The surface that the binder covered on the DUF5085 domain-containing protein from Bacillus was built around a helix in which acidic side chains lay among aromatic and aliphatic ones. Neighboring strands and loops extended the site. The binder was a helical minibinder of 73 residues.

Target sequence: MEVRSLQFDCLFVYRRHGLKEKWQEGLYYLEDLELNQEVYKNGPVFFSFKSDQNDPERGEFTYYLPINGPVVVKEDADFEYVDSLHIEKALVLRQADQEANFTAAHEKMRIFASKEGIPLDQTYYCVMLDVYGEIIIDLYIPMLERRDAS

Starting binder sequence: NLYEKIKEKFQRILRLYRLQNSDKELKEFIQKFMKELEKEADKLTKEEMREKFRKFLPKFLEKIREMEEKKRQ

Predicted complex (target, then binder):
Amino acid sequence: MEVRSLQFDCLFVYRRHGLKEKWQEGLYYLEDLELNQEVYKNGPVFFSFKSDQNDPERGEFTYYLPINGPVVVKEDADFEYVDSLHIEKALVLRQADQEANFTAAHEKMRIFASKEGIPLDQTYYCVMLDVYGEIIIDLYIPMLERRDAS
Amino acid sequence: NLYEKIKEKFQRILRLYRLQNSDKELKEFIQKFMKELEKEADKLTKEEMREKFRKFLPKFLEKIREMEEKKRQ
Repeated sequence: MEVRSLQFDCLFVYRRHGLKEKWQEGLYYLEDLELNQEVYKNGPVFFSFKSDQNDPERGEFTYYLPINGPVVVKEDADFEYVDSLHIEKALVLRQADQEANFTAAHEKMRIFASKEGIPLDQTYYCVMLDVYGEIIIDLYIPMLERRDAS
Repeated sequence: NLYEKIKEKFQRILRLYRLQNSDKELKEFIQKFMKELEKEADKLTKEEMREKFRKFLPKFLEKIREMEEKKRQ
């Protein structure tokens, strides 16, 4: 496990609510979006997930497509443009094999952080890297500030 | 260039499901679409090609779901 930042400029953002196990479905939307908006990727595709309070198997997905520059998005579009995403410090675990579900990796990170006294955000990020024809998922969980008053 | 982009997107989707090396039926399903698209390439506008991909994508995803169900049996 290691600590890194996550920083991107110029992103398309697509939000959906759904089942955690169906995380791939929002990624298809981004593939179609890149094609139809005639933009170029400027980084890995990634998503964040935050589970519902009453059902850990469901939650809010936010899918991110880094692009090569600012774009004006129509008001009735089902996606957004944002200028940047910045996470100063995140706990990171590399997942070299996609057969290991990222839920197991996420749990491992939570256990480690608890033992080390590292406060973590509820939202986590899955960054998808294309390495030698394989997809590797790195898991990022934003670190919260350690404060006695908070 | 658009034809090649569409081909790359199918390859990426296959990698997301770890199907890039394992399933002949799914590859043939994609190849059929790409062959039809190639035959019409000089008659289609870029927008018409994007629309064909957009309409095909749900069918492709359903095929993946069917194959995932077969693996569980």

All structures and binding outcomes described here were computed, and none was measured. Each design introduced substitutions into the working design, meaning the best one found up to that point.

The first design carried R15H, in helix 1 of the binder. The starting binder could not be placed reliably on the target, so the arginine had no assignable partners. The calculation disfavored the substitution, and it was dropped. The histidine variant had no dependable placement either, leaving no contacts to explain the result.

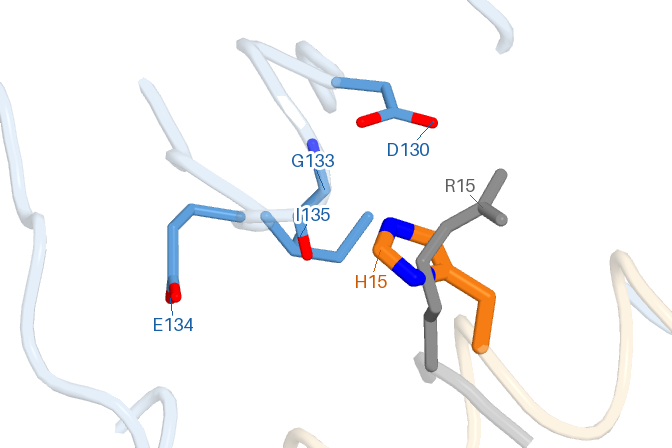
Binder substitution R15H near target D130, G133, E134 and I135, with the old side chain in gray, the new one in orange and target residues in blue. Only one of the repeated predictions is pictured each time, with dashes for its possible hydrogen bonds; only those that persist from model to model count as bonds in the text.

R50K exchanged one basic residue for another in helix 3, again at a position with undefined contacts. It was predicted to be helpful and entered the working design. The binder now took a well-defined position, with K50 lying against target L35, N36 and E38 and forming a salt bridge to E38. The shorter, unbranched lysine may have fitted the end of the target helix more easily than arginine.

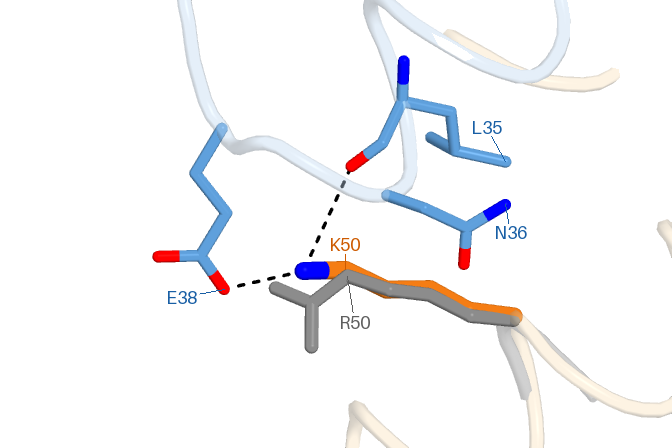
Binder substitution R50K beside target L35, N36 and E38.

Next, R15K was combined with E47F. Binder R15 had paired with target D130 and rested on G133, while binder E47 sat near the like charge of target E38. The calculation strongly disfavored the pair, and the binder lost its defined position. Any relief of repulsion was apparently outweighed, whether by the loss of the arginine or by the added aromatic ring.

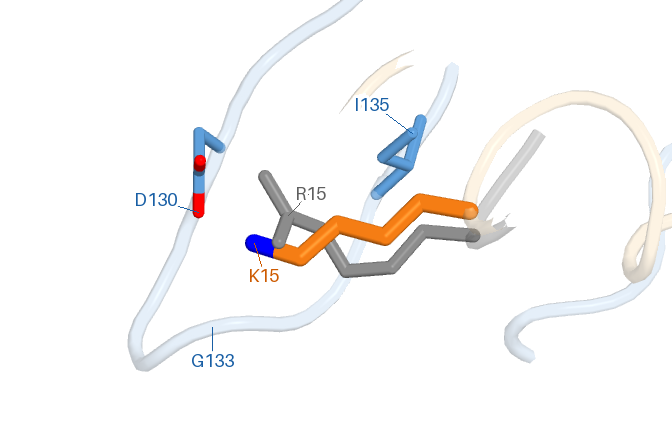
Binder substitution R15K with target D130, G133 and I135.

R12W and I13M altered neighbors in helix 1. Binder R12 had formed salt bridges to target E31 and D130, close to the positive charge of K41, and binder I13 had touched target Y28. This design was strongly favored by the calculation, and both substitutions were kept. W12 lay against target E31, M128, D130 and I135 and hydrogen-bonded to E31, while M13 reached both Y28 and E31. Binder L16 also gained contacts with target Q24 and Y28, as did binder K5 with target L35. The indole probably suited this mixed patch because it could cover nonpolar surface and donate a hydrogen bond without carrying a charge.

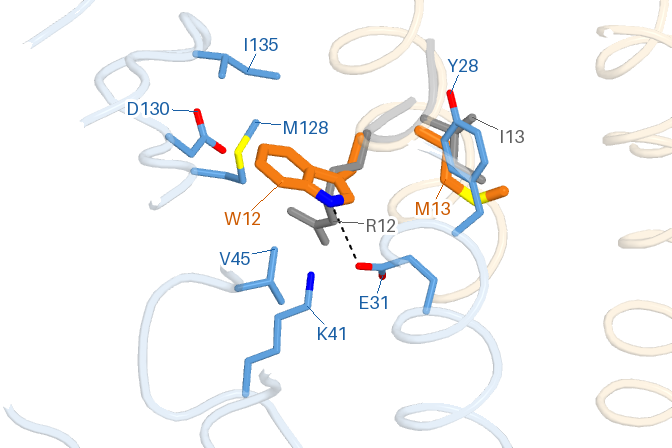
Binder substitutions R12W and I13M among target Y28, E31, K41, M128, D130 and I135.

W12R then took the tryptophan off that patch while leaving M13 in place. The reversal was predicted to be harmful, so W12 stayed. Arginine recovered its salt bridge to target E31, but it again approached K41 and did not replace the packing on M128 and I135. This single change showed that the tryptophan mattered in its own right, plausibly through that nonpolar coverage.

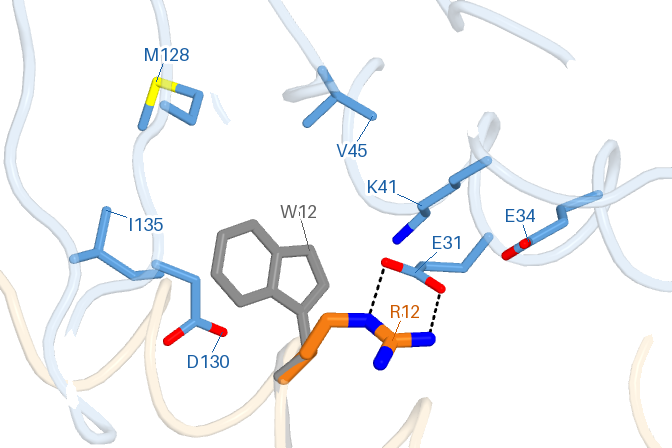
Binder substitution W12R with target E31, K41, M128, D130 and I135.

In helix 3, R54M and F60V replaced an arginine that lay against target D32 and N36 and a phenylalanine that met target Y28. Together they were predicted to be very harmful. M54 touched target L35 instead, V60 made no lasting contact, and binder L2, K5 and I6 all came away from L35. Losses in another helix suggested that the binder had shifted as a whole, though neither substitution could be singled out.

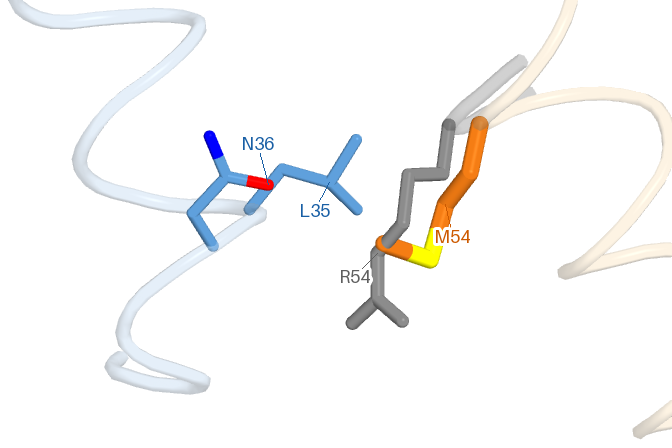
Binder substitution R54M near target L35 and N36, with the old binder superimposed on the new pose.

Another design joined K9P to L57I. Binder K9 had stretched across target E31 and L35, making salt bridges to E31 and E34 and a hydrogen bond to the E31 backbone. Binder L57 had rested on target Y28 and D32. The calculation strongly disfavored this design and found no reliable arrangement for the complex. Proline, which has neither a charge nor a backbone amide hydrogen, may have disrupted helix 1, although the β-branched isoleucine could also have contributed.

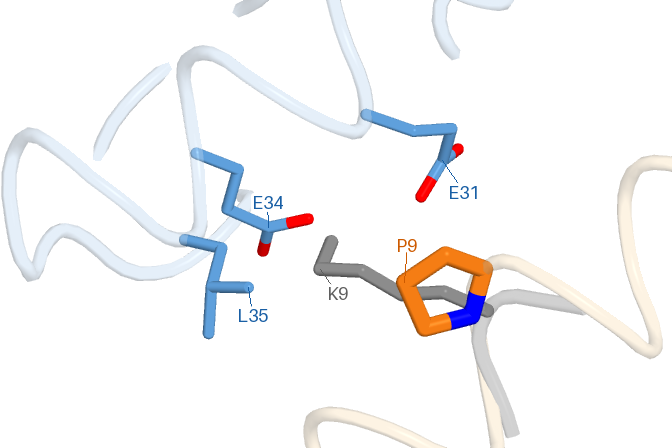
Binder substitution K9P beside target E31, E34 and L35.

R15I was tried with Y17F. The arginine had been paired with target D130 and hydrogen-bonded to the backbone of G133, whereas the tyrosine only grazed target Q24 and Y28. The predicted effect was very harmful. I15 packed against target G133 and I135 without either polar interaction, and F17 remained marginal. Leaving D130 without its partner was a likely cost, but the two changes were not separated.

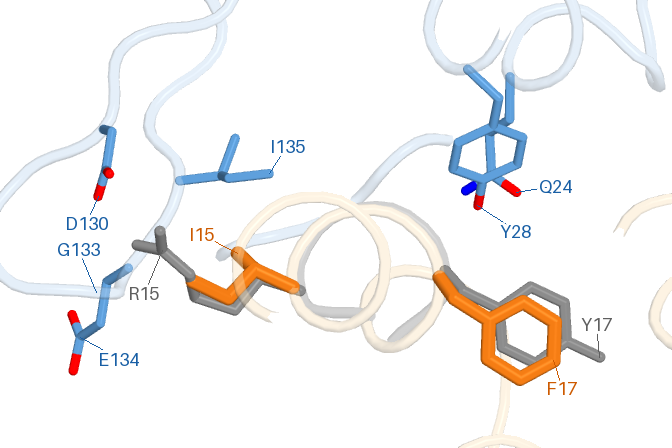
Binder substitutions R15I and Y17F with target Q24, Y28, D130, G133 and I135.

K5R and K55E changed two binder lysines, the first touching target L35 from helix 1 and the second, in helix 3, making no persistent contact. The calculation favored the pair, which became part of the working design. R5 formed a salt bridge to target E34, hydrogen-bonded to the V39 backbone and lay against Y40. E55 stayed out of the interface, while binder K46 gained a salt bridge to target E38. Arginine's reach and multiple hydrogen-bond donors offered a natural explanation, although an indirect effect of K55E could not be excluded.

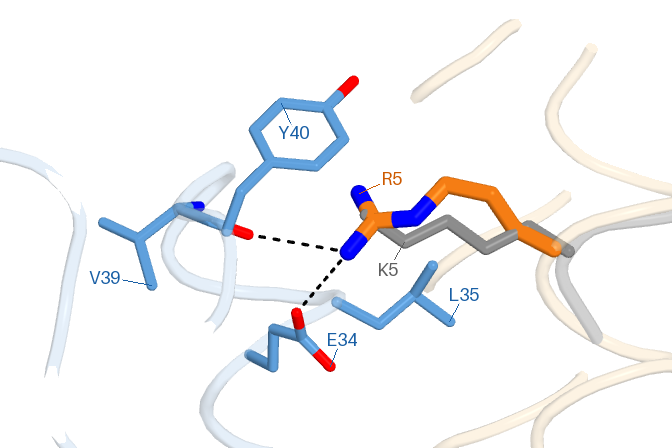
Binder substitution K5R with target E34, L35, V39 and Y40.

E25S, in helix 2, was paired with R72K, at the end of helix 3. Binder E25 had no regular partner on the target, and R72 formed a salt bridge to target E21. The combination was strongly disfavored by the calculation. Neither new residue engaged the target steadily, and binder K46 parted from target E38. This design alone could not distinguish the cost of lost salt bridges from an effect within the binder.

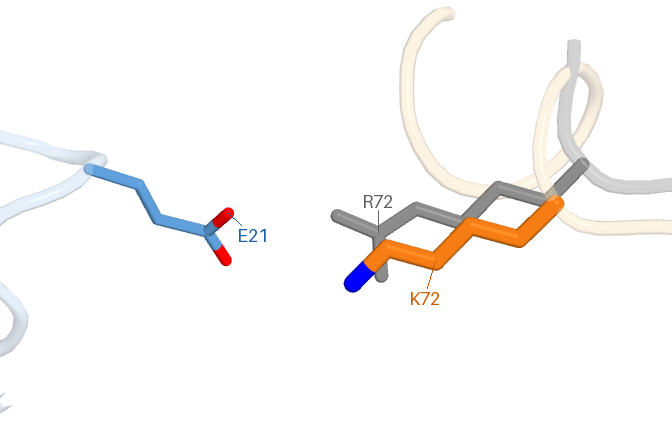
Binder substitution R72K and target E21.

I64V and E68Q both lay in helix 3, where the isoleucine had packed against target Y28 and the glutamate had paired with target K22. They were predicted to be very harmful. V64 only brushed Y28, and Q68 scarcely reached K22. Shortening one side chain and neutralizing the other apparently loosened both contacts, with the share of each unresolved.

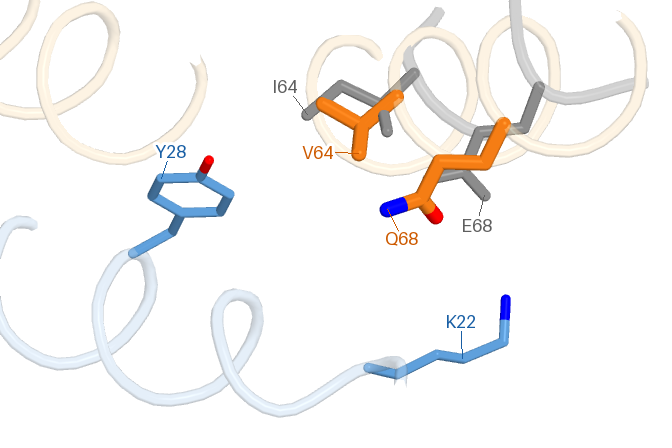
Binder substitutions E68Q and I64V beside target K22 and Y28.

K9A and L19I followed in helix 1. The lysine had engaged target E31, E34 and L35, while the leucine had touched target A100 and I135 and shared a backbone hydrogen bond with A100. The calculation strongly disfavored the design. A9 made only glancing contact and no salt bridges, and I19 kept the packing but lost the hydrogen bond. Either loss could have been responsible.

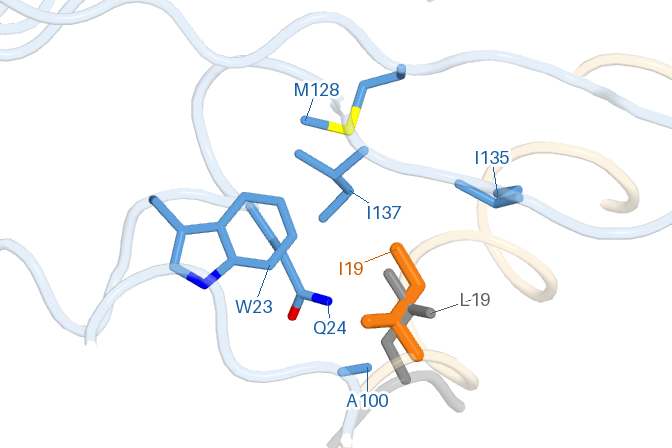
Binder substitution L19I among target W23, A100, M128, I135 and I137.

R72K was then made alone, replacing the partner of target E21. It was predicted to be harmless, with no real gain, and the working design kept R72. The lysine again made no lasting contact, so this peripheral salt bridge appeared dispensable. The earlier penalty therefore pointed to E25S, alone or in combination, for reasons that the target contacts did not reveal.

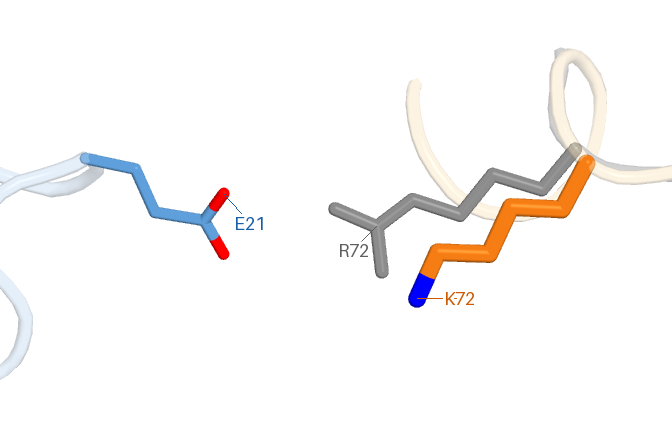
Binder substitution R72K shown with target E21.

L61V shortened a helix 3 residue that had rested on target Y28. This single substitution was predicted to be very harmful. V61 touched target E25 instead of Y28, and binder R65 and R72 came near the like charges of target R16 and K22, respectively. Valine was probably too short to reach the tyrosine ring, and its lower helix propensity may have added to the cost.

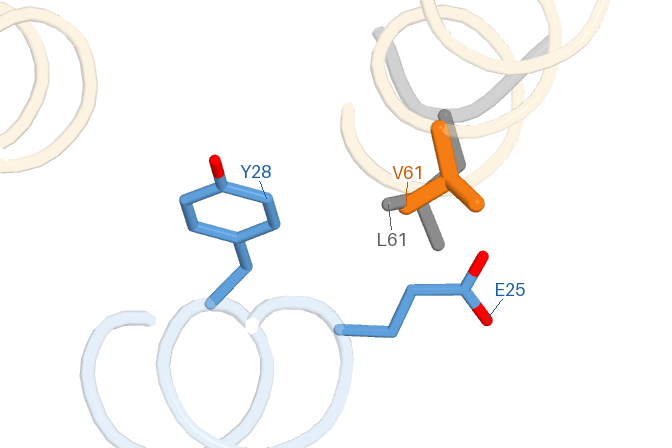
Binder substitution L61V with target E25 and Y28.

W12I and R15T placed β-branched residues in helix 1. The tryptophan had covered target E31, M128, D130 and I135, and the arginine had paired with D130 while touching G133 and I135. The calculation strongly disfavored the result. I12 retained only E31 and T15 only I135, and binder K9 and L19 lost contacts as well. The smaller side chains seemed unable to span the gap between the target's helix and strands.

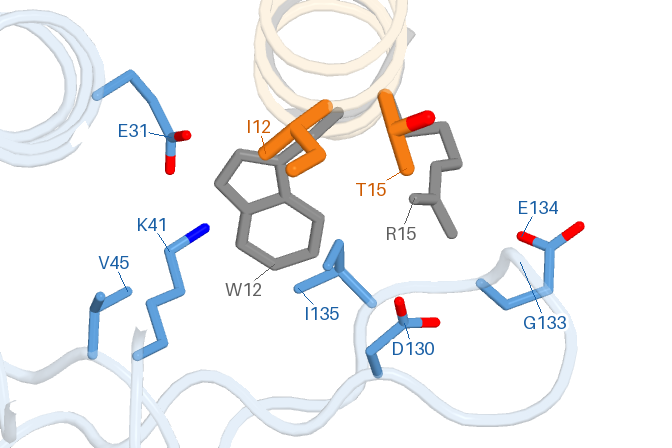
Binder substitutions W12I and R15T near target E31, D130, G133 and I135.

R54H came with L57V. Binder R54 had formed a salt bridge to target D32 and touched N36, and binder L57 had met target Y28 and D32. The pair was predicted to be harmless but offered no advantage, and it was not carried forward. H54 packed against D32 and hydrogen-bonded to it, while V57 kept D32 and gave up Y28. The histidine's hydrogen bond may have stood in for the salt bridge.

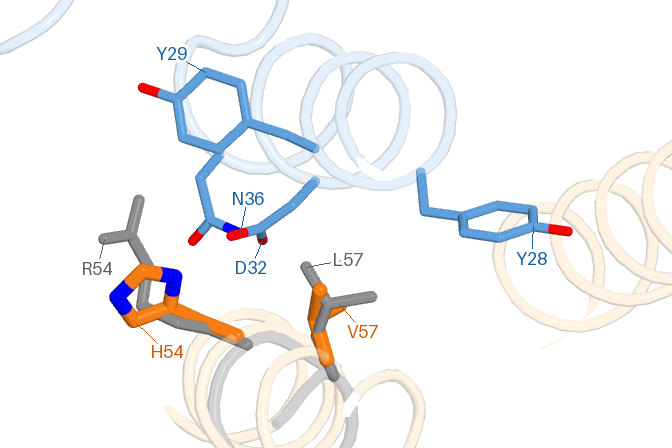
Binder substitutions R54H and L57V with target Y28, Y29, D32 and N36.

Q20W was combined with R54A. The glutamine, in helix 1, had hydrogen-bonded to target W23 and the A100 backbone, and the arginine had engaged target D32 and N36. These changes were predicted to be very harmful. W20 packed against target W23, A100 and I137 and bonded to the E99 and A100 backbones, but lost the hydrogen bond to W23. A54 hardly reached its former partners, and binder L19 no longer packed against A100. Either the tryptophan crowded its neighbors or its new contacts failed to offset the loss at D32, and both may have applied.

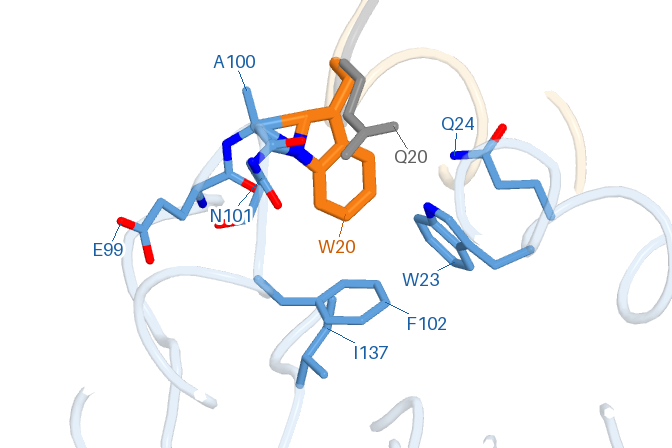
Binder substitution Q20W among target W23, E99, A100 and I137.

The best design overall carried K5R, R12W, I13M, R50K and K55E. The calculation strongly favored it over the starting binder and modelled its interface with confidence.

Final binder sequence: NLYERIKEKFQWMLRLYRLQNSDKELKEFIQKFMKELEKEADKLTKEEMKEKFREFLPKFLEKIREMEEKKRQ

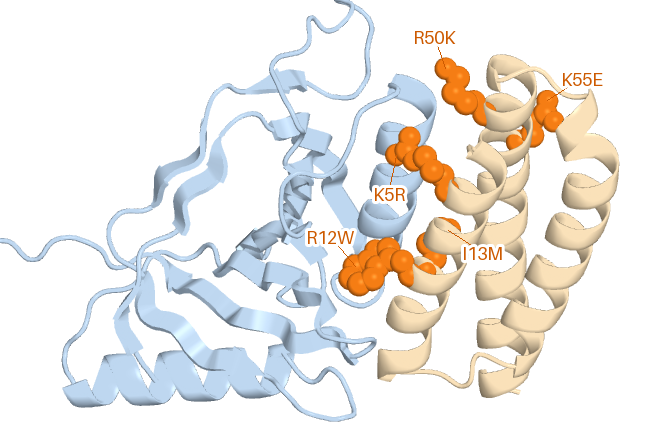
The whole final complex, with the target in pale blue, the binder in pale orange and the side chains that differ from the start as orange spheres.

For this target, the predictions favored a binder that met the acidic groups with long basic side chains and covered the nonpolar surface between them. In helix 1, that meant R5 and K9 facing target E34, with K9 also serving E31, and R15 facing target D130. Tryptophan at binder position 12, spanning target E31, M128 and I135, had direct support from a single substitution. So did two residues in helix 3, lysine at 50 beside target E38 and leucine at 61 on target Y28. Binder M13, L16, F60 and I64 added to the nonpolar cover around that tyrosine, and position 54 appeared to need a hydrogen-bond donor for target D32.

The calculation disfavored designs that removed the charge at binder position 9 or 15, or shortened 60, 61 or 64 to valine, although most of that evidence came from paired substitutions. It tolerated lysine at 72, and histidine at 54 together with valine at 57. Histidine at 15, proline within helix 1 and serine at binder position 25 all appeared only in disfavored designs, the last suggesting that a position without target contacts was not necessarily free to change.